User: How can a nanobody grip a surface that mixes oily side chains with charged groups and exposed backbone, burying the first without stranding the rest? The target is a GIY-YIG domain-containing protein from Bacteroidota.

Target sequence: MGLARSLWASSKGTDFLFLKIFMEFFIYILYSEGSNVYYIGHTNDFIRRLEEHNTSKHLTFTAKHRPWVLKVVYACGNLKAEAVKIERFIKRQKSRNLIERLIEGSELTGILSQLVRVPHVRD

Starting nanobody: QLQLVESGGGLVQAGGSMRLSCAASGSIFSSYMGWHRQAPGKQRELVAAIGVVRTRYDDSVKGRFTISRDNTKNTVYLQMNSLKVEDTAVYYCARIRYGDGDYGYWGQGTQVTVSS

Model: Any polar group that loses water needs a new partner, so packing and hydrogen bonding have to work together. All structures and outcomes here are computed predictions, untested by experiment. Numbering is sequential along each chain, without an antibody scheme.

User: The starting nanobody is the baseline. What happens with G to V at position 51 and Y to L at position 98?

Model: In CDR2, G51 grazes target F22 and E24, while Y98 in CDR3 rests on target L19 and M23. The candidate comes out behind in the prediction, with no reliable pose. Valine may crowd a spot that suits glycine, but either mutation could be responsible.

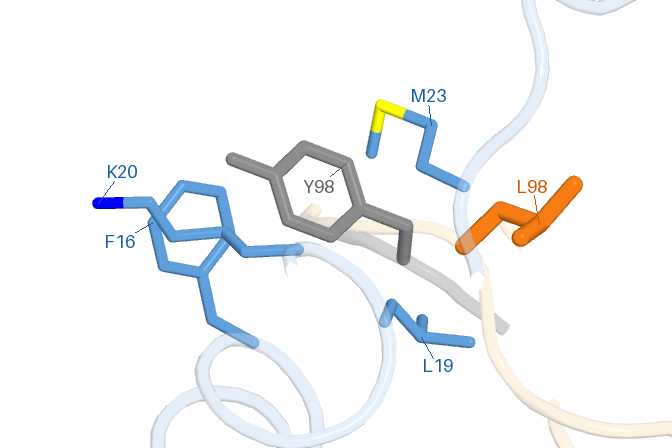
Y to L at position 98, with the old side chain gray, the new one orange, and target F16, L19, K20 and M23 blue. Here and below, any dashes link polar atoms that lie close in one sampled model; the text goes by what most predictions agree on, which may be fewer bonds.

User: And T to S at position 55?

Model: T55, in CDR2, only brushes target F22. The modelled interface is essentially unchanged, so the baseline stays. Serine makes the same glancing contact, suggesting that threonine's methyl group adds little.

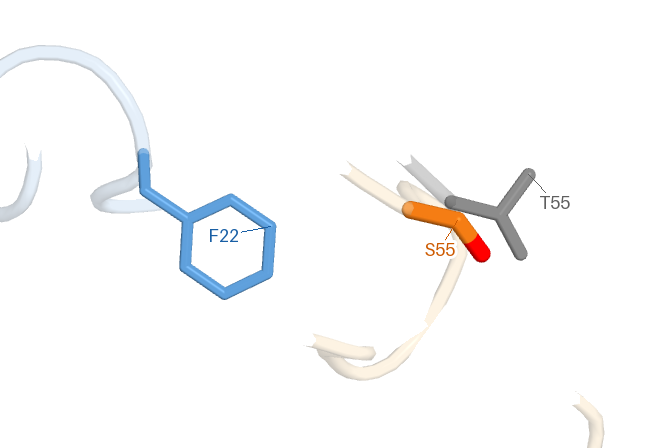
T to S at position 55, beside target F22.

User: What about Y to F at position 32 with G to N at position 101?

Model: Y32 in CDR1 lies against target F22, M23 and E24 and hydrogen bonds to the E24 backbone. G101 in CDR3 skims target K12. The calculation puts this candidate about level, and neither mutation is kept. The binder shifts, F32 settles on target L19 and F22, and N101 finds no lasting partner. Hydrophobic packing may offset the lost bond in this pose.

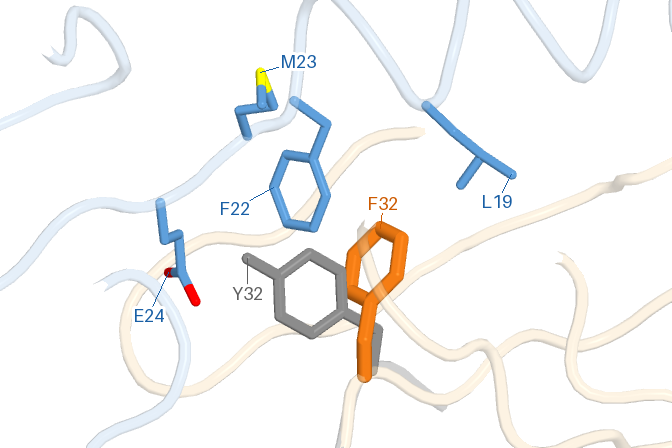
Y to F at position 32, with target L19, F22, M23 and E24.

User: How does Y to F at position 103 fare?

Model: Y103, in CDR3, leans on target W8. The prediction hardly changes, and tyrosine stays. F103 has no stable contact in the shifted pose, but binder H36 gains a hydrogen bond to target D15, possibly compensating.

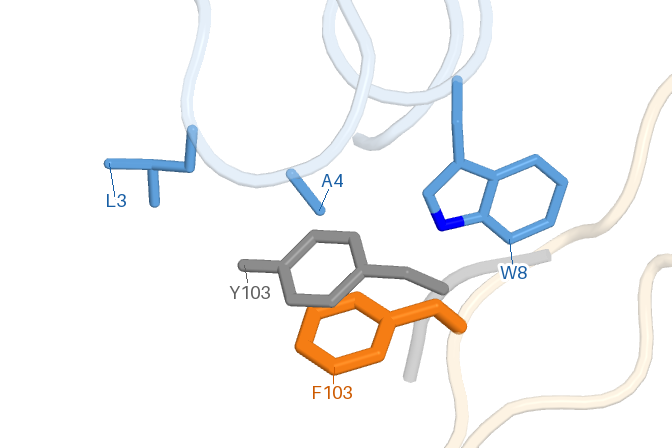
Y to F at position 103, with target L3, A4 and W8.

User: What does R to Y at position 54 do?

Model: R54 in CDR2 contacts target F22 and E24, hydrogen bonds to the backbone of target I21 and F22, and bonds to E24 through its own backbone. The modelled interface improves, making this the baseline. The pose adjusts, and Y54 keeps the E24 bond, covers target A75 and G77, and bonds to the G77 backbone. Binder V53 also reaches target V116. Those small strand residues probably leave room for a flat ring with a polar tip.

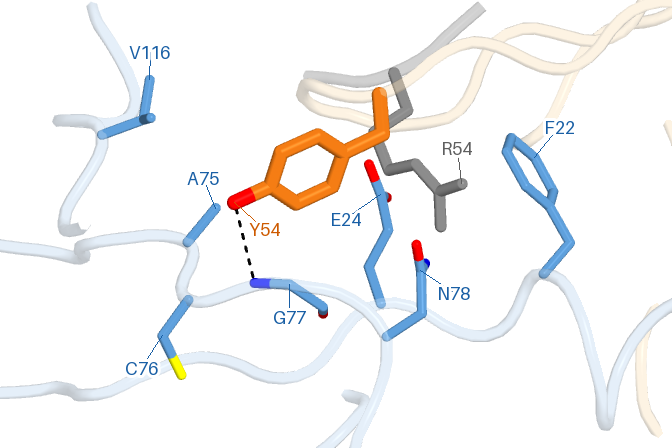
R to Y at position 54, among target F22, E24, A75 and G77.

User: Suppose the mutations are I to P at position 50 and R to A at position 56?

Model: Both are in CDR2, where I50 has marginal contact with target F22 and R56 lies across target I21 and F22. The calculation strongly disfavors the pair and yields no dependable pose. Proline may distort the backbone, while alanine removes a long side chain covering the target's helix.

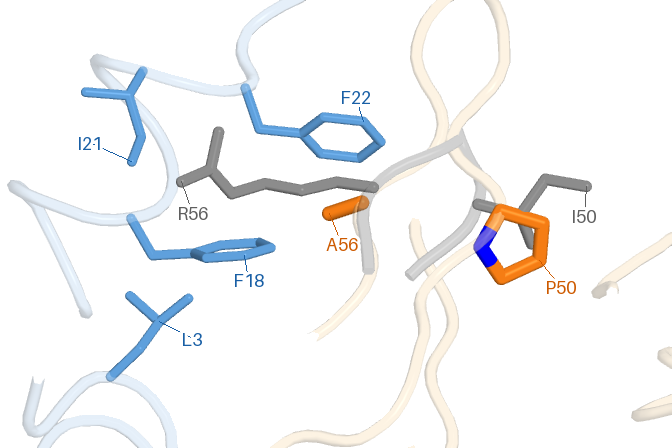
I to P at position 50 and R to A at position 56, laid onto the earlier pose near target F18, I21 and F22.

User: And V to L at position 52 with G to E at position 101?

Model: V52 in CDR2 touches target F26 and V118, its backbone bonding to target E24; G101 grazes target K12. The result is a predicted tie, leaving the baseline in place. L52 keeps those contacts and adds target F46, while E101 makes no steady contact. The extra bulk seems tolerated without benefit.

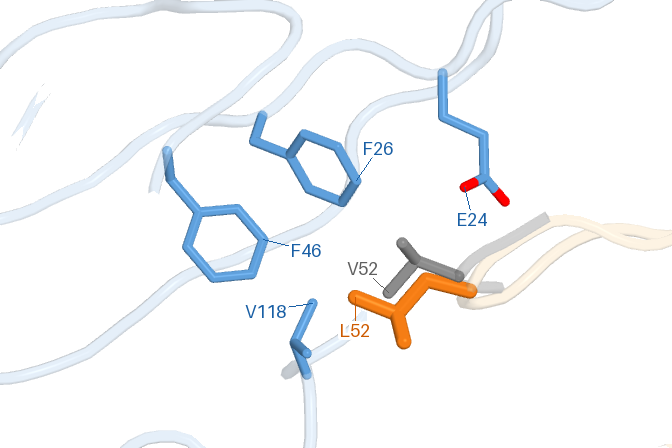
V to L at position 52, with target E24, F26, F46 and V118.

User: What of V to F at position 53 and Y to S at position 54?

Model: V53 sits on target A75 and V116, and Y54 on target E24, A75 and G77. This is a poorer predicted binder. In a shifted pose, F53 adds target V118, and S54 hydrogen bonds to E24 but leaves A75 and G77. Losing the tyrosine ring is a plausible cause, though the bulkier F53 may contribute.

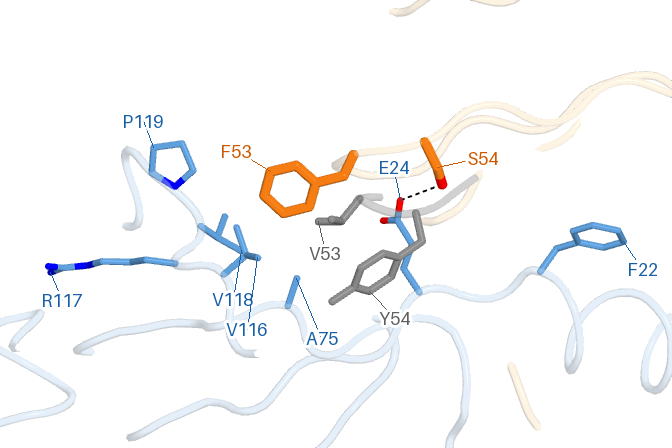
V to F at position 53 and Y to S at position 54, with target E24, A75, V116 and V118.

User: How about F to L at position 29 with T to D at position 55?

Model: F29 in CDR1 meets target F46, and T55 brushes target F22. The modelled interface deteriorates. L29 retains F46 and adds target V121, and D55 remains peripheral, but binder Y54 loses its packing on target A75 and its bond to G77. That indirect loss may outweigh the gains.

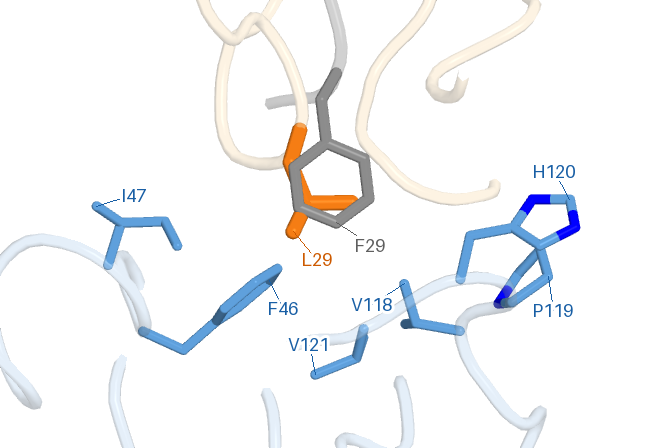
F to L at position 29, near target F46, H120 and V121.

User: What follows from S to Y at position 30 and R to K at position 56?

Model: S30 in CDR1 scarcely reaches target I47, while R56 covers target I21 and F22. The candidate comes out ahead in the prediction, and both mutations join the baseline. Y30 packs against target F46 and I47, K56 adds target F18, and binder F29 moves from F46 to target H120. Both new side chains plausibly bury more hydrophobic surface, so neither gets sole credit.

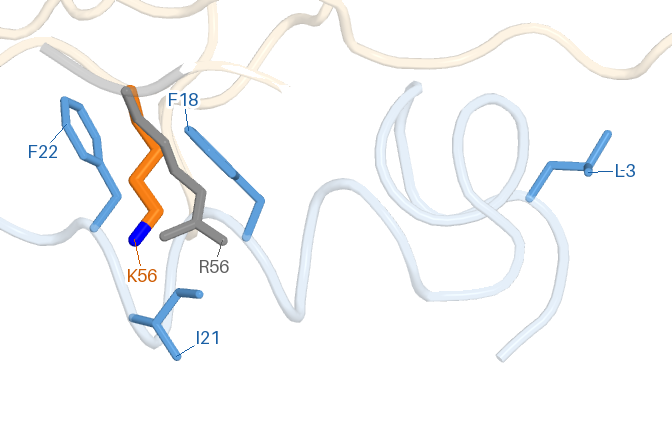
R to K at position 56, with target F18, I21 and F22.

User: And Y to R at position 54 with D to F at position 102?

Model: Y54 now spans target F22, E24, A75 and G77; D102 in CDR3 has no regular partner. The modelled interface deteriorates sharply. R54 reaches target N78 and bonds to the F22 backbone but gives up A75 and G77, while F102 stays unengaged. This fits the earlier preference for tyrosine, although exposing phenylalanine could also cost something.

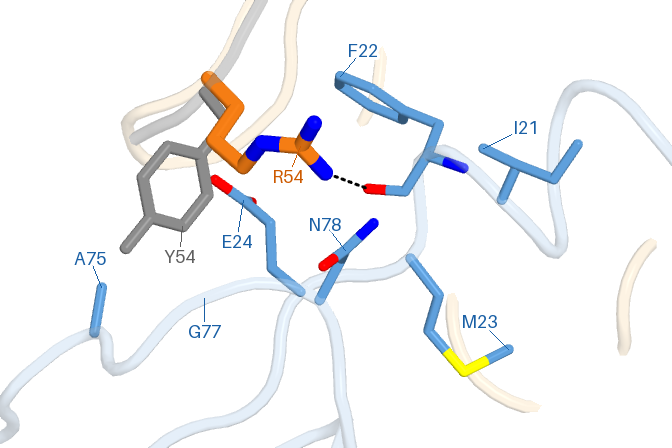
Y to R at position 54, with target F22, E24, G77 and N78.

User: What about Y to K at position 98 and Y to L at position 103?

Model: In this baseline, Y98 touches target L19 and Y103 has no persistent contact. The calculation favors the pair, and both are carried forward. K98 only skims target L19 and M23, and L103 stays free, so their own contacts do not explain the gain. The pose shifts and binder R97 bonds to the backbone of target K12, suggesting an indirect effect through CDR3.

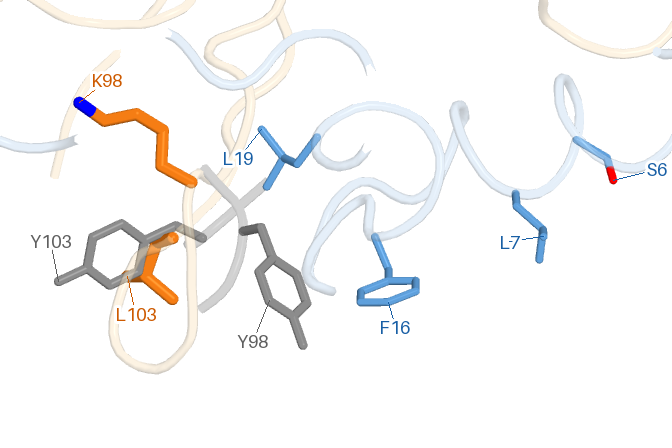
Y to K at position 98 and Y to L at position 103, with target S6, L7, F16 and L19.

User: How do Y to I at position 54 and R to S at position 97 compare?

Model: Y54 bonds to the target backbone at G77, and R97 does so at K12. The candidate falls far behind in the prediction. I54 keeps target F22 and E24 but misses A75 and G77, while S97 merely grazes target L19. Each mutation removes a bond to the target backbone, and both losses may matter.

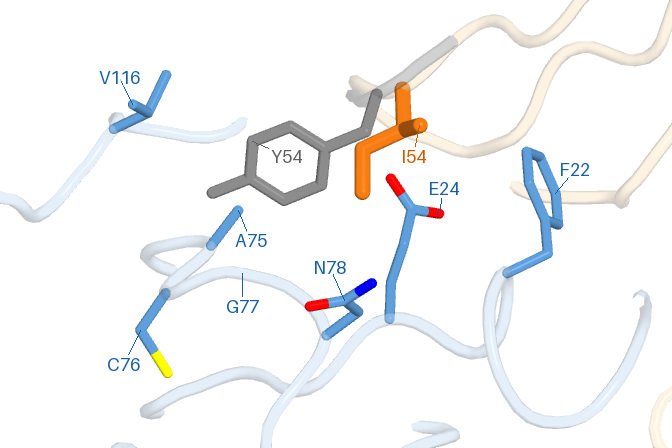
Y to I at position 54, with target F22, E24, A75 and G77.

User: And Y to P at position 30 with Y to F at position 32?

Model: Y30 covers target F46 and I47. Y32 lies among target L19, F22, M23 and E24, and by now hydrogen bonds to the E24 side chain as well as its backbone. This is a much poorer predicted binder. P30 retains only I47, and F32 loses L19 and the bonds to E24. Since phenylalanine is tolerated in an earlier candidate, either proline does the damage or the hydroxyl matters more in this baseline.

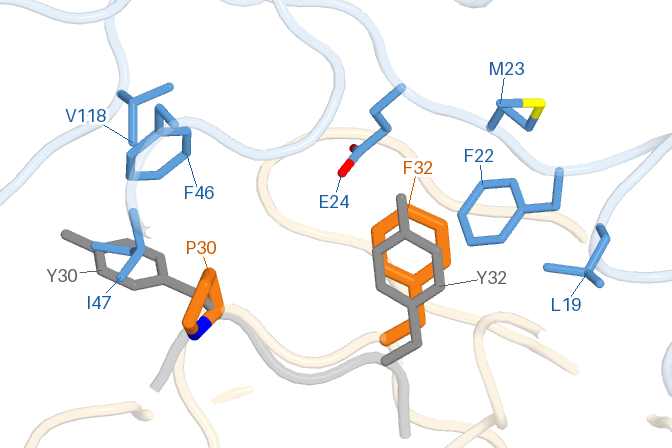
Y to P at position 30 and Y to F at position 32, with target F22, E24, F46 and I47.

User: What happens with F to L at position 29 and G to R at position 51?

Model: F29 rests on target H120, and G51 lightly contacts target F22 and E24. The pair is heavily disfavored by the calculation. L29 disengages, and although R51 bonds to the backbone of target E24 and N44, the pose moves and binder Y32 loses its bond to the E24 side chain. Making room for arginine may displace more useful contacts.

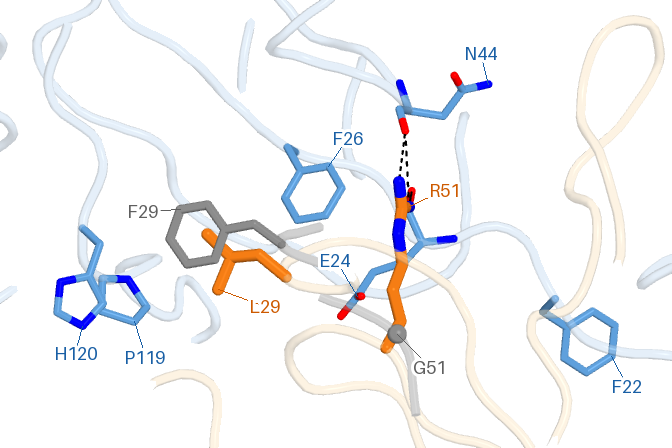
F to L at position 29 and G to R at position 51, with target E24, F26, N44 and H120.

User: What about Y to H at position 32 and R to L at position 97?

Model: Y32 nestles against target L19, F22, M23 and E24, and R97 holds target K12. The modelled interface deteriorates greatly. H32 still hydrogen bonds to E24 but loses the packing, and L97 makes no lasting contact. A small polar ring may replace only part of tyrosine's role, though the lost K12 bond clouds that reading.

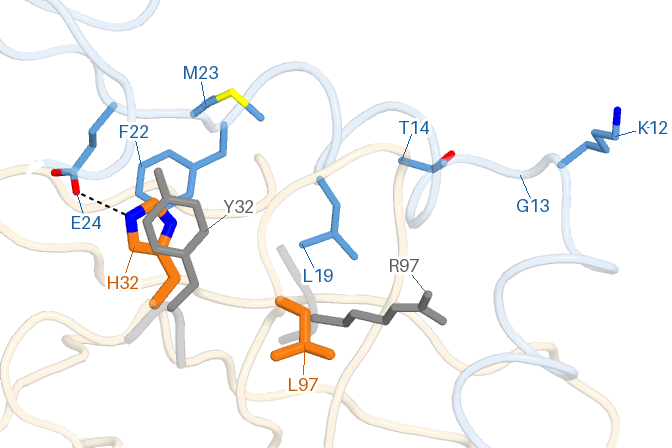
Y to H at position 32 and R to L at position 97, with target K12, L19, F22 and E24.

User: And G to D at position 51 with R to N at position 97?

Model: G51 sits at the edge of target F22 and E24, and R97 bonds to the target K12 backbone. The prediction places this candidate far behind, without a trustworthy pose. Aspartate could repel E24, and asparagine may be too short to reach K12.

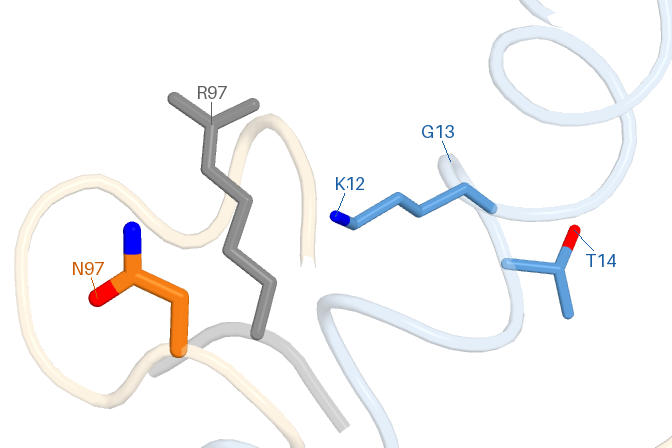
R to N at position 97, near target K12, G13 and T14.

User: How does Y to F at position 32 fare with V to L at position 53?

Model: Y32 hydrogen bonds to target E24, and V53 fits against target A75 and V116. The result is a far poorer predicted binder. No convincing pose emerges, so contacts cannot explain it. The missing hydroxyl may matter here, or leucine may fit the target strand less well than valine.

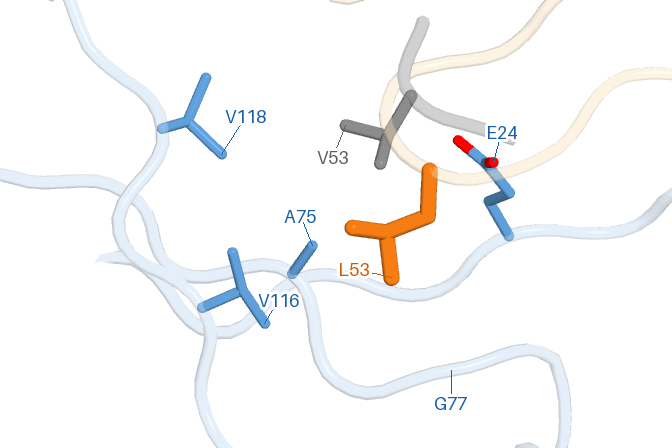
V to L at position 53, with target E24, A75 and V116.

User: Which design is best overall?

Model: It is the baseline carrying Y30, Y54, K56, K98 and L103: QLQLVESGGGLVQAGGSMRLSCAASGSIFYSYMGWHRQAPGKQRELVAAIGVVYTKYDDSVKGRFTISRDNTKNTVYLQMNSLKVEDTAVYYCARIRKGDGDLGYWGQGTQVTVSS

It is a far better predicted binder than the start, though confidence in its modelled interface is only moderate.

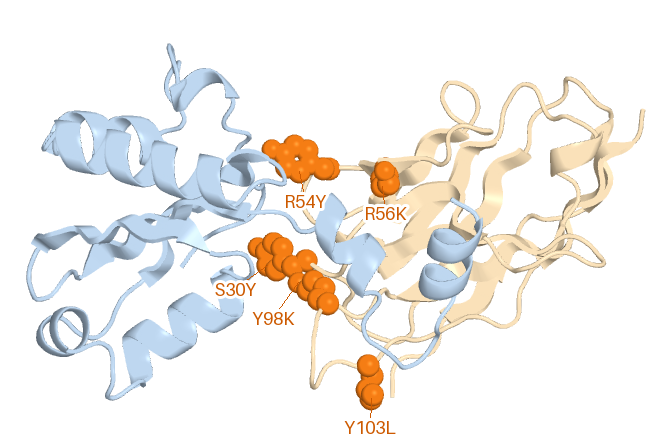
The whole final complex, with the target pale blue, the binder pale orange, and side chains that differ from the start as orange spheres.

User: So what does this target want from a binder?

Model: The predictions favor hydrogen bonds to target E24 surrounded by hydrophobic packing. The backbone of binder positions 52 to 54 supplies such bonds, with valine sufficient at 52 and 53. Tyrosine at 54, reaching target A75 and G77, is the only gain isolated by a single mutation. Paired mutations also support Y32 beside target E24, an aromatic at 30 against target F46 and I47, a long side chain such as lysine at 56 over target I21 and F22, and R97 at the target K12 backbone. K98 and L103 are favored together, probably indirectly.

The calculations disfavor candidates that replace G51, put proline at 30 or 50, or give up Y54 or R97, although each such change comes with a second mutation. Extra contacts do not appear to help when they disturb binder Y32 or Y54.